The starting design is a 74-residue helical minibinder directed at gamma-glutamylcyclotransferase from Adonisia turfae.

Target sequence: MIHGNSEQFYYFAYGSCMCPVDLKRSLRENTHPYVIGPAQLKGYRLGFFRYSRRRQCGVLDIMHTPGATVHGVLYSLPWHLSALLDHREEGYVHHPVTIECRGKTFSNTRTYTVLEKLGHEHAPSDWYFDVVMRGALTCGLPESYCWQLFAHMHGLQLQQQQAA

Starting binder sequence: MSKKKIRNILKRFLSFFYLKLQRQGGDEVTKDEVKDLLLDDDDDDDEFIERFFDLFSKHFPPFAKSMRKHFLKN

Predicted structure:
Amino acid sequence: MIHGNSEQFYYFAYGSCMCPVDLKRSLRENTHPYVIGPAQLKGYRLGFFRYSRRRQCGVLDIMHTPGATVHGVLYSLPWHLSALLDHREEGYVHHPVTIECRGKTFSNTRTYTVLEKLGHEHAPSDWYFDVVMRGALTCGLPESYCWQLFAHMHGLQLQQQQAA
Amino acid sequence: MSKKKIRNILKRFLSFFYLKLQRQGGDEVTKDEVKDLLLDDDDDDDEFIERFFDLFSKHFPPFAKSMRKHFLKN
């Protein structure tokens, strides 16, 4: 089991923070050197269970779901970035998880989740959709997962348009 | 679903997929074929959809099957 230490912590991103360019804007430095690689969180599923007033759209969250798997990006971040990351993730809370990456297991890995989840998903904006897709495809998540993620977000946008 | 809506969905996904191919050093023949399909302004909606699935069935058969299932359900 691999875990953080006094100099760095592990962070698992499954939404817009999978995009290093977008994450760089919040952390104010190039984040590519901190990328460990594509990673998996077993026992959870993705969902748009949060509405962001700042972004005016649904944003990604995770929910415990036996048998499901979330794909994302694993980072090793120095501790001086922790407060900037918390600021970016305002509205979420820390949630420790176990992450599989490159055949290794990372314990007590930080991710972010929402305690009070929406009863039904809220669609992302086109901007949020695009950032998530850029992160997923450019950071090496499996192609079939990237298509499923695309189809999920597209389906939500269609459903929300029809309901309006 | 109209053919125009299907084309727009597939073209949107294809643009992200091309970005992936550029960054991960994919096969040059496949990258050229994806680029040509993306930039071809002359295709009608049916022609684009046919070419898209021909391309993906050739290079990524299980992936193409999954994508076809999506449009049959929606």
């Amino acid at each position: 089991m691999i875990h953080g230490n006094s100099e760095q912590f592990y962070y698992f991103a499954y939404g817009s923070c999978m995009c290093p360019v977008d994450l760089k804007r919040s952390l104010r430095e190039n984040t590519h050197p901190y990328v460990i690689g594509p990673a998996q969180l077993k026992g959870y599923r993705l969902g748009f269970f949060r509405y962001s007033r700042r972004r005016q759209c649904g944003v990604l969250d995770i929910m415990h779901t036996p048998g499901a798997t979330v794909h994302g990006v694993l980072y090793s971040l120095p501790w001086h970035l922790s407060a900037l990351l918390d600021h970016r993730e305002e509205g979420y809370v820390h949630h420790p998880v176990t992450i599989e990456c490159r055949g290794k297991t990372f314990s007590n890995t930080r991710t972010y989740t929402v305690l009070e989840k929406l009863g039904h998903e809220h669609a992302p904006s086109d901007w949020y959709f695009d950032v998530v897709m850029r992160g997923a495809l450019t950071c090496g998540l499996p192609e079939s997962y990237c298509w499923q993620l695309f189809a999920h977000m597209h389906g939500l946008q269609l459903q929300q348009q029809q309901a309006a | 679903m109209s053919k125009k809506k299907i084309r727009n969905i597939l073209k949107r996904f294809l643009s992200f997929f091309y970005l992936k191919l550029q960054r991960q050093g994919g096969d040059e023949v496949t990258k050229d074929e994806v680029k040509d399909l993306l930039l071809d302004d002359d295709d009608d909606d049916d022609e684009f959809i046919e070419r898209f699935f021909d391309l993906f069935s050739k290079h990524f058969p299980p992936f193409a099957k999954s994508m076809r299932k999506h449009f049959l359900k929606n």

The binder lays helices 1 and 4 against a helical surface of the target. From helix 1, I9, F13 and F16 cover a largely nonpolar patch that includes target M133, L137, W147 and F150. Binder R12 forms salt bridges with target D126 and D130, and binder K20 pairs with target E143. From helix 4, F63, M67, H70 and F71 gather around target W147.

All structures and outcomes described here come from computation and have not been checked by experiment. Each variant is compared with its parent, the best design up to that point.

## Variant 1: F13H, F16N, F17L

Swapping in F13H, F16N and F17L on helix 1 sends computed binding sharply down. No reliable binding mode emerges. In the parent, F13 and F16 share target F150, while F17 only grazes the surface. Putting polar groups against a nonpolar patch is the likely cost.

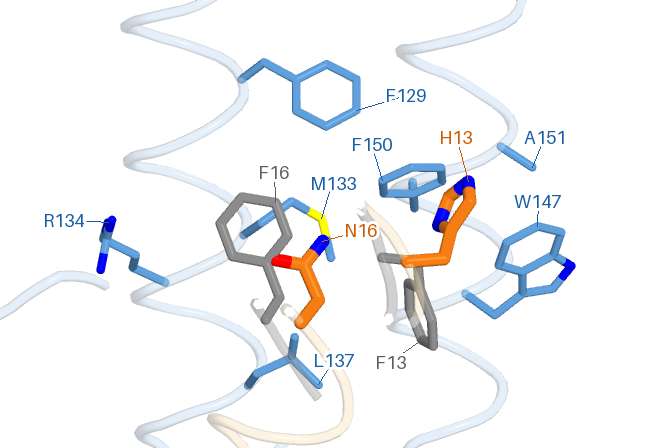
F13H and F16N overlaid on the parent's pose, with old side chains gray, new ones orange and target residues, including M133, W147 and F150, blue. Only one of the repeated predictions is pictured each time, with dashes for its possible hydrogen bonds; the discussion ignores those that don't recur across predictions.

## Variant 2: S15A, H70T

The pair S15A and H70T is predicted to be beneficial and is carried forward. On helix 4, H70 rests against target W147 and A151; the smaller threonine gives up A151 but adds a hydrogen bond to W147. Position 15 makes no lasting contact, though alanine may favor helix 1, so either swap could contribute.

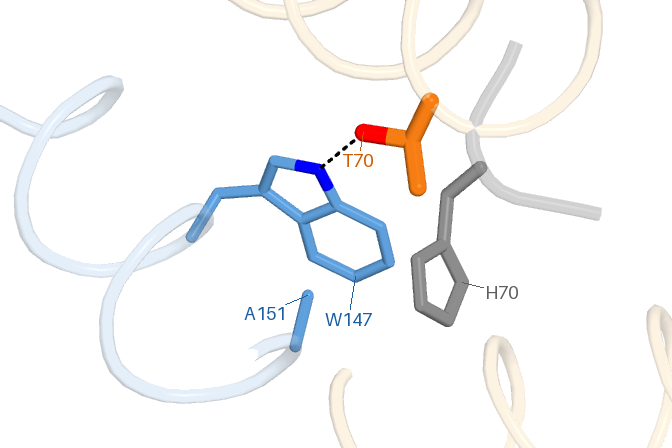
H70T beside target W147 and A151.

## Variant 3: F63Y

With F63Y alone, the design ranks far worse. The parent's helix 4 phenylalanine lies against target E143, S144 and W147, whereas the variant cannot be placed with confidence. The added hydroxyl may be hard to accommodate in this particular parent.

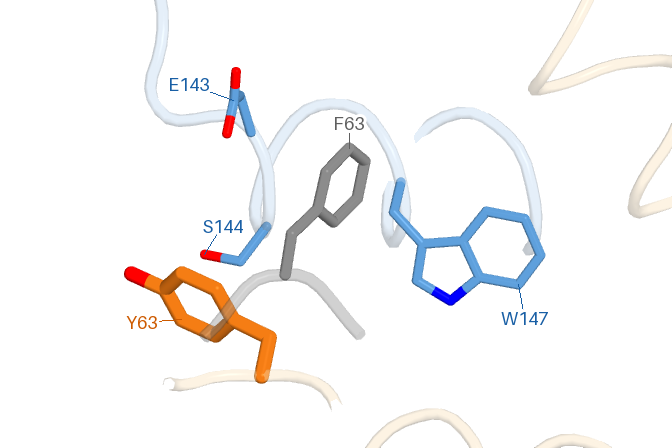
F63Y overlaid on the parent's pose near target E143, S144 and W147.

## Variant 4: D54K, S66A

Computed binding goes down with D54K and S66A. Binder S66, on helix 4, brushes target S144, W147 and Q148, and alanine brushes only W147; elsewhere, binder L19 gains contact with target R134. The charge reversal on helix 3 has no steady target partner, and these small changes do not identify a cause.

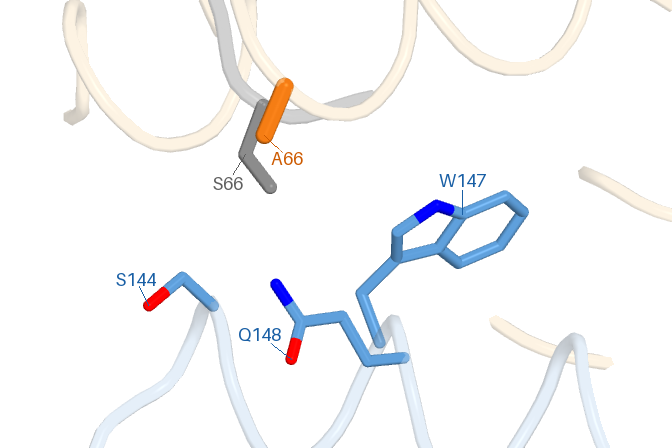
S66A near target S144, W147 and Q148.

## Variant 5: K20Q

The helix 1 swap K20Q is predicted to be strongly deleterious. Lysine leans on target L137 and forms a salt bridge with E143, which neutral glutamine cannot do. No dependable complex results, suggesting that this parent relies on the charge pair.

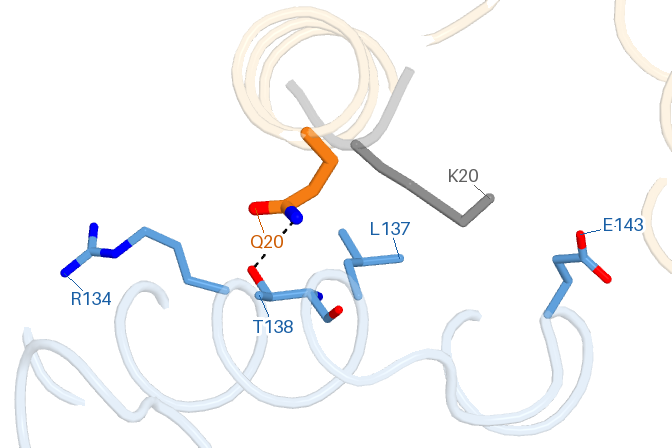
K20Q with target L137 and E143.

## Variant 6: I9L, F63Y, S66A

Combining I9L, F63Y and S66A gives a design that ranks far better and becomes the parent. L9 keeps target W147 and H154 and adds F150, Y63 holds E143 and W147, and A66 now settles against S144 and W147. Binder P62 also meets target E143, while the K20 salt bridge disappears.

F63Y and S66A both appeared in variants that ranked worse, so their effects seem to depend on context. Together, the swaps may let both helices fit more closely around target W147.

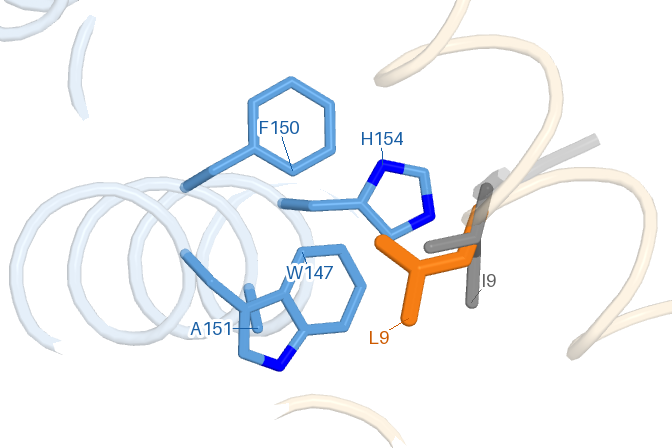
I9L among target W147, F150, A151 and H154.

## Variant 7: L9Y, F16Y, P62Y

Introducing L9Y, F16Y and P62Y is predicted to be very harmful. The binder's placement becomes uncertain. In the parent, L9 and F16 both contact target F150, and P62 meets E143. Larger, hydroxyl-bearing side chains may crowd the nonpolar patch, though no swap is isolated.

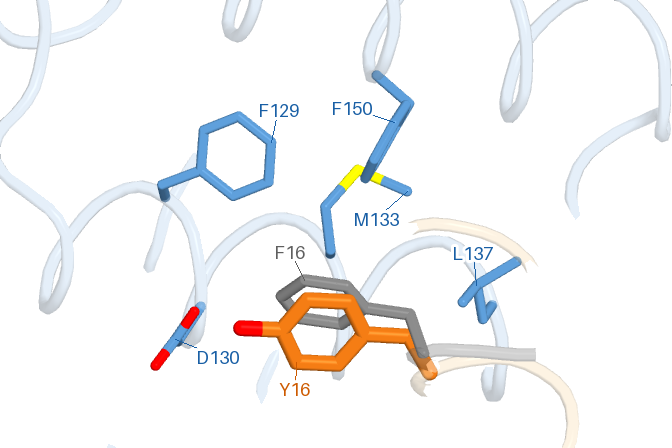
F16Y overlaid on the parent's pose near target F129, M133 and F150.

## Variant 8: R12K, F13L, P62E

With R12K, F13L and P62E, computed binding drops steeply, and no convincing complex forms. Binder R12 pairs with target D126 and hydrogen-bonds to H154 and Q157, a network that lysine's single amine would struggle to reproduce. Leucine also removes a ring from target W147 and F150, and glutamate brings negative charge toward E143.

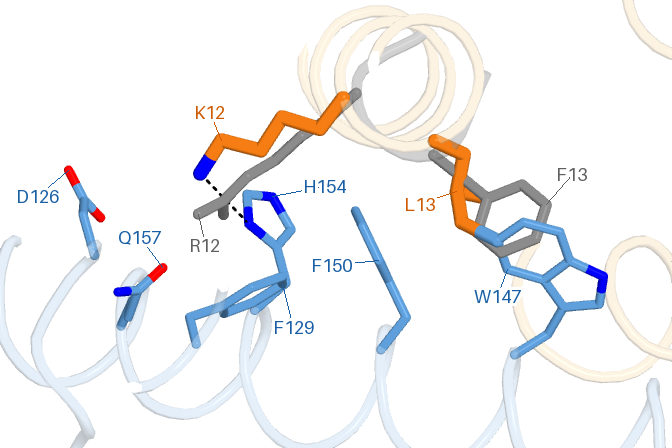
R12K and F13L with target D126, W147, F150, H154 and Q157.

## Variant 9: L10Y, F16R

The helix 1 swaps L10Y and F16R rank far worse, and the binder sits differently. Position 10 leaves target W147 for F150 and a hydrogen bond to H154. R16 trades phenylalanine's contacts with target F129, M133 and F150 for a salt bridge to D130, close to the like-charged R134. The new polar contacts apparently fail to replace the nonpolar fit.

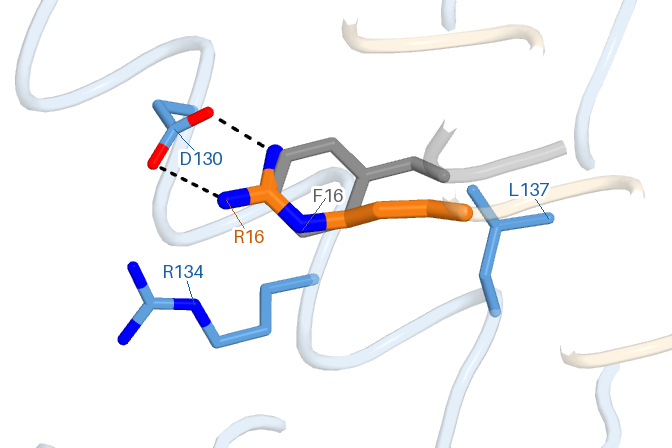
F16R near target D130, R134 and L137, with the parent overlaid on the variant's pose.

## Variant 10: R12Y, F16L, P62M

Together, R12Y, F16L and P62M are predicted to be highly deleterious, leaving no trustworthy placement. Tyrosine cannot keep the salt bridge to target D126, and leucine, although nonpolar, may cover M133 and F150 less fully than phenylalanine. Methionine's share, near target E143, cannot be separated out.

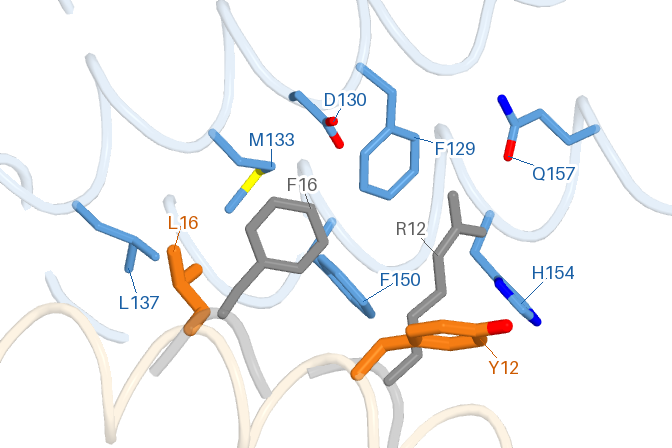
R12Y and F16L overlaid on the parent's pose near target M133, F150 and H154.

## Variant 11: F16K, P62N

Computed binding goes far down with F16K and P62N. The complex is poorly defined, plausibly because lysine puts a charge where an aromatic ring met target F129, M133 and F150. Replacing the proline beside target E143 could also contribute.

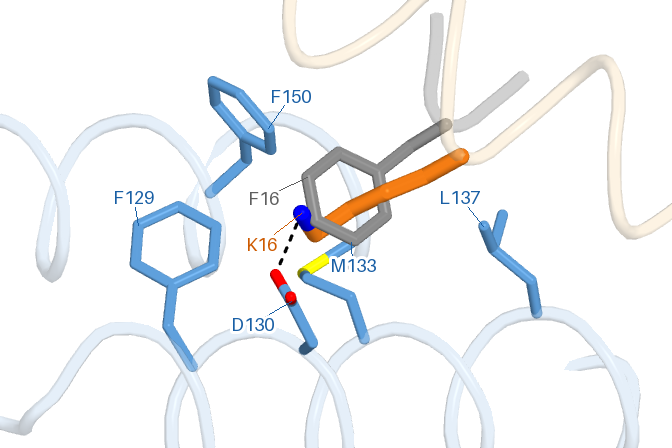
F16K with target F129, D130, M133 and F150.

## Variant 12: L9K, F71L

The variant carrying L9K and F71L ranks far worse and has no clear binding mode. Both original residues touch target W147, from helices 1 and 4 respectively. Burying lysine's charge is probably costly, and the smaller leucine may leave the tryptophan less covered.

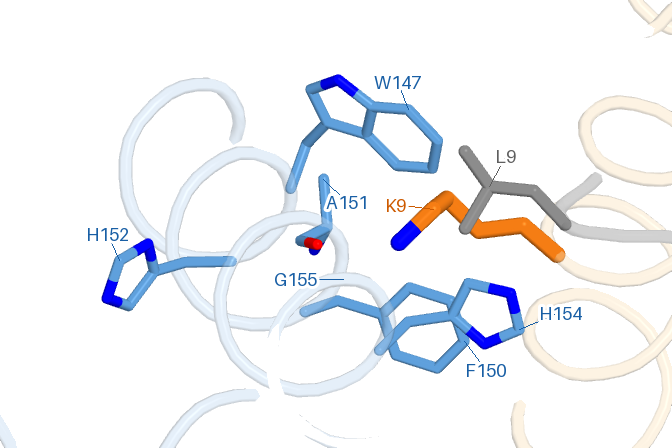
L9K overlaid on the parent's pose near target W147, F150 and H154.

## Variant 13: E28K

On its own, E28K is predicted to be very harmful, with no reliable complex. This helix 2 glutamate has no persistent target partner, so the contacts do not explain the result.

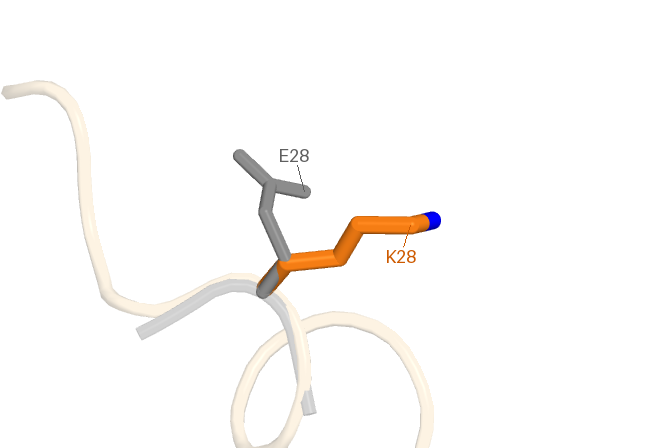
E28K overlaid on the parent's pose, with no target residue close enough to draw.

## Variant 14: P62A

The swap P62A is predicted to be neutral and is not kept. Alanine rests against target E143 as proline does, so the ring appears dispensable. This hints that the accompanying swaps mattered more in earlier variants that changed position 62.

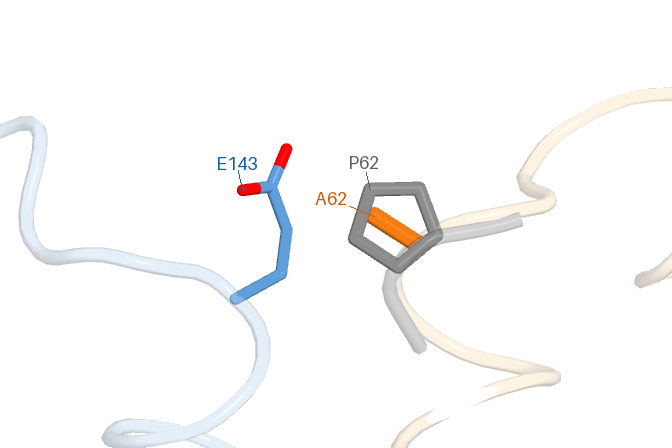
P62A beside target E143.

## Variant 15: Y63H

Computed binding falls sharply with Y63H, and the binder's position is no longer well defined. Tyrosine spans target E143 and W147; the smaller, more polar histidine ring probably fills that space poorly.

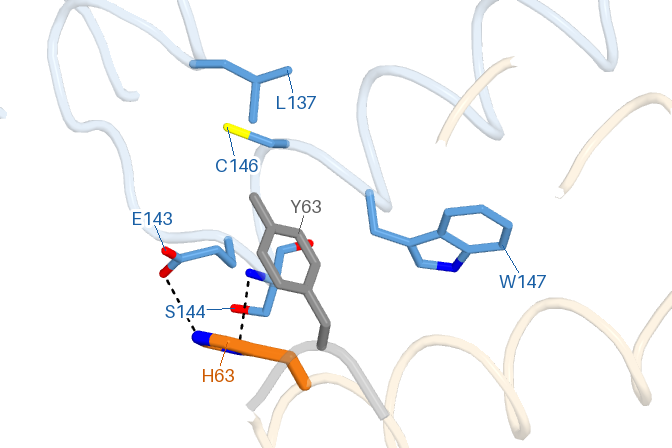
Y63H among target E143, S144 and W147.

## Variant 16: R23E, P62D, L72A

With R23E, P62D and L72A, the design ranks about the same, and the parent stays. E23 removes a positive charge near target R134 but scarcely reaches it, while D62 puts a negative charge beside target E143. These effects may cancel, or each may be small. Position 72 makes no steady contact in either form.

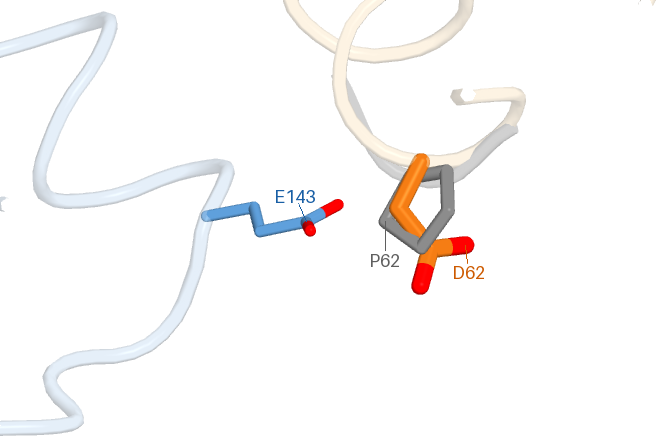
P62D beside target E143.

## Variant 17: K20Q

Applied to the current parent, K20Q is predicted to be helpful and is carried forward. Glutamine keeps the contact with target L137. Binder L9 gains target A151, and binder F16 shifts from target F129 and D130 toward R134 and L137. Unlike in variant 5, lysine has no salt bridge to lose here, which may explain the opposite outcome.

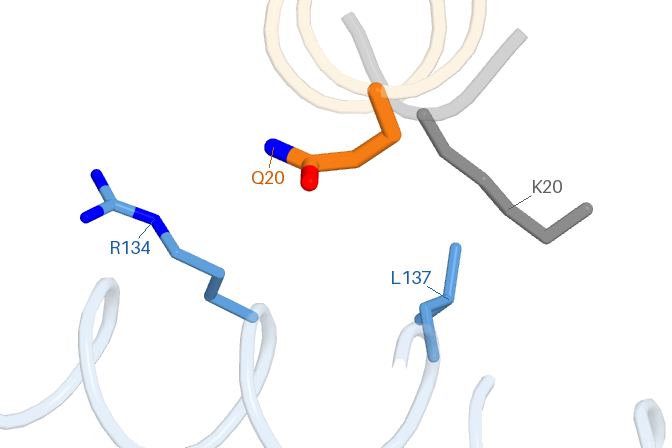
K20Q with target R134 and L137.

## Variant 18: L10I

The swap L10I ranks far worse and yields no credible complex. Leucine reaches target W147 from helix 1. Isoleucine is the same size but branches nearer the backbone, which may spoil that fit or the helix's own packing.

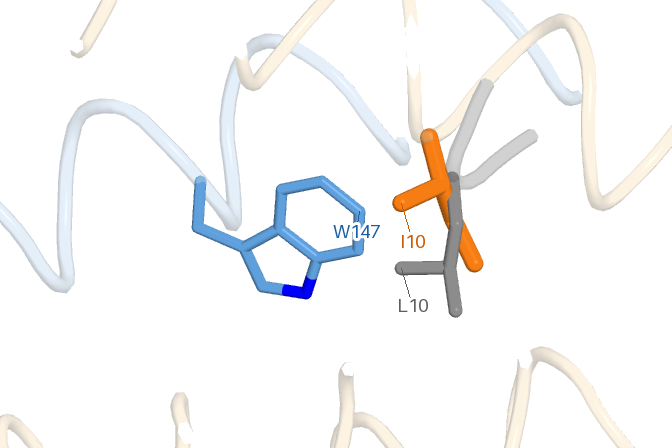
L10I beside target W147.

## Variant 19: T30A, D32A

The helix 2 swaps T30A and D32A are predicted to be harmless, but bring no gain and are not retained. Neither position holds a target contact before or after, consistent with the unchanged ranking.

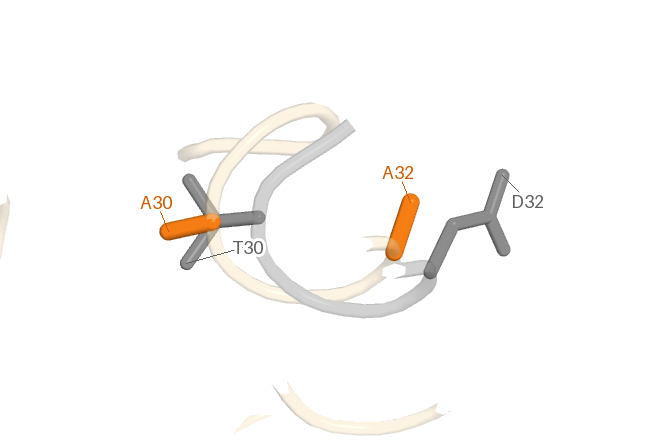
T30A and D32A, with no target residue close enough to draw.

## The final design and what the target favors

Variant 17 is the best design overall. It carries I9L, S15A, K20Q, F63Y, S66A and H70T, ranks far better than the start and has a confidently predicted interface.

Final binder sequence: MSKKKIRNLLKRFLAFFYLQLQRQGGDEVTKDEVKDLLLDDDDDDDEFIERFFDLFSKHFPPYAKAMRKTFLKN

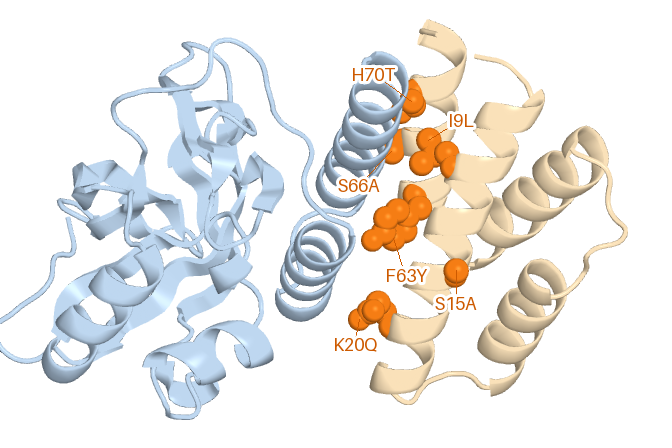
The final complex, with the target pale blue, the binder pale orange and side chains that differ from the start as orange spheres.

The predictions favor a closely fitted nonpolar cover over target W147 and F150, extending to M133 and L137. Binder helix 1 supplies leucines at 9 and 10 and phenylalanines at 13 and 16. Helix 4 surrounds the tryptophan with a large aromatic at 63, a small alanine at 66, and nonpolar M67 and F71. Polar contacts complete the interface: binder R12 engages target D126, H154 and Q157, and binder T70 hydrogen-bonds to W147. Many of these preferences rest on contacts and combined swaps, with single swaps supporting L10, Q20 and Y63.

The predictions disfavor charged or more polar replacements in the nonpolar core, isoleucine at binder position 10, histidine at 63 and, for unclear reasons, lysine at 28. Positions 30, 32 and 62 tolerate alanine. Other choices depend on their surroundings: tyrosine at 63 is favored when introduced with L9 and A66, and glutamine at 20 in a parent where lysine no longer pairs with target E143.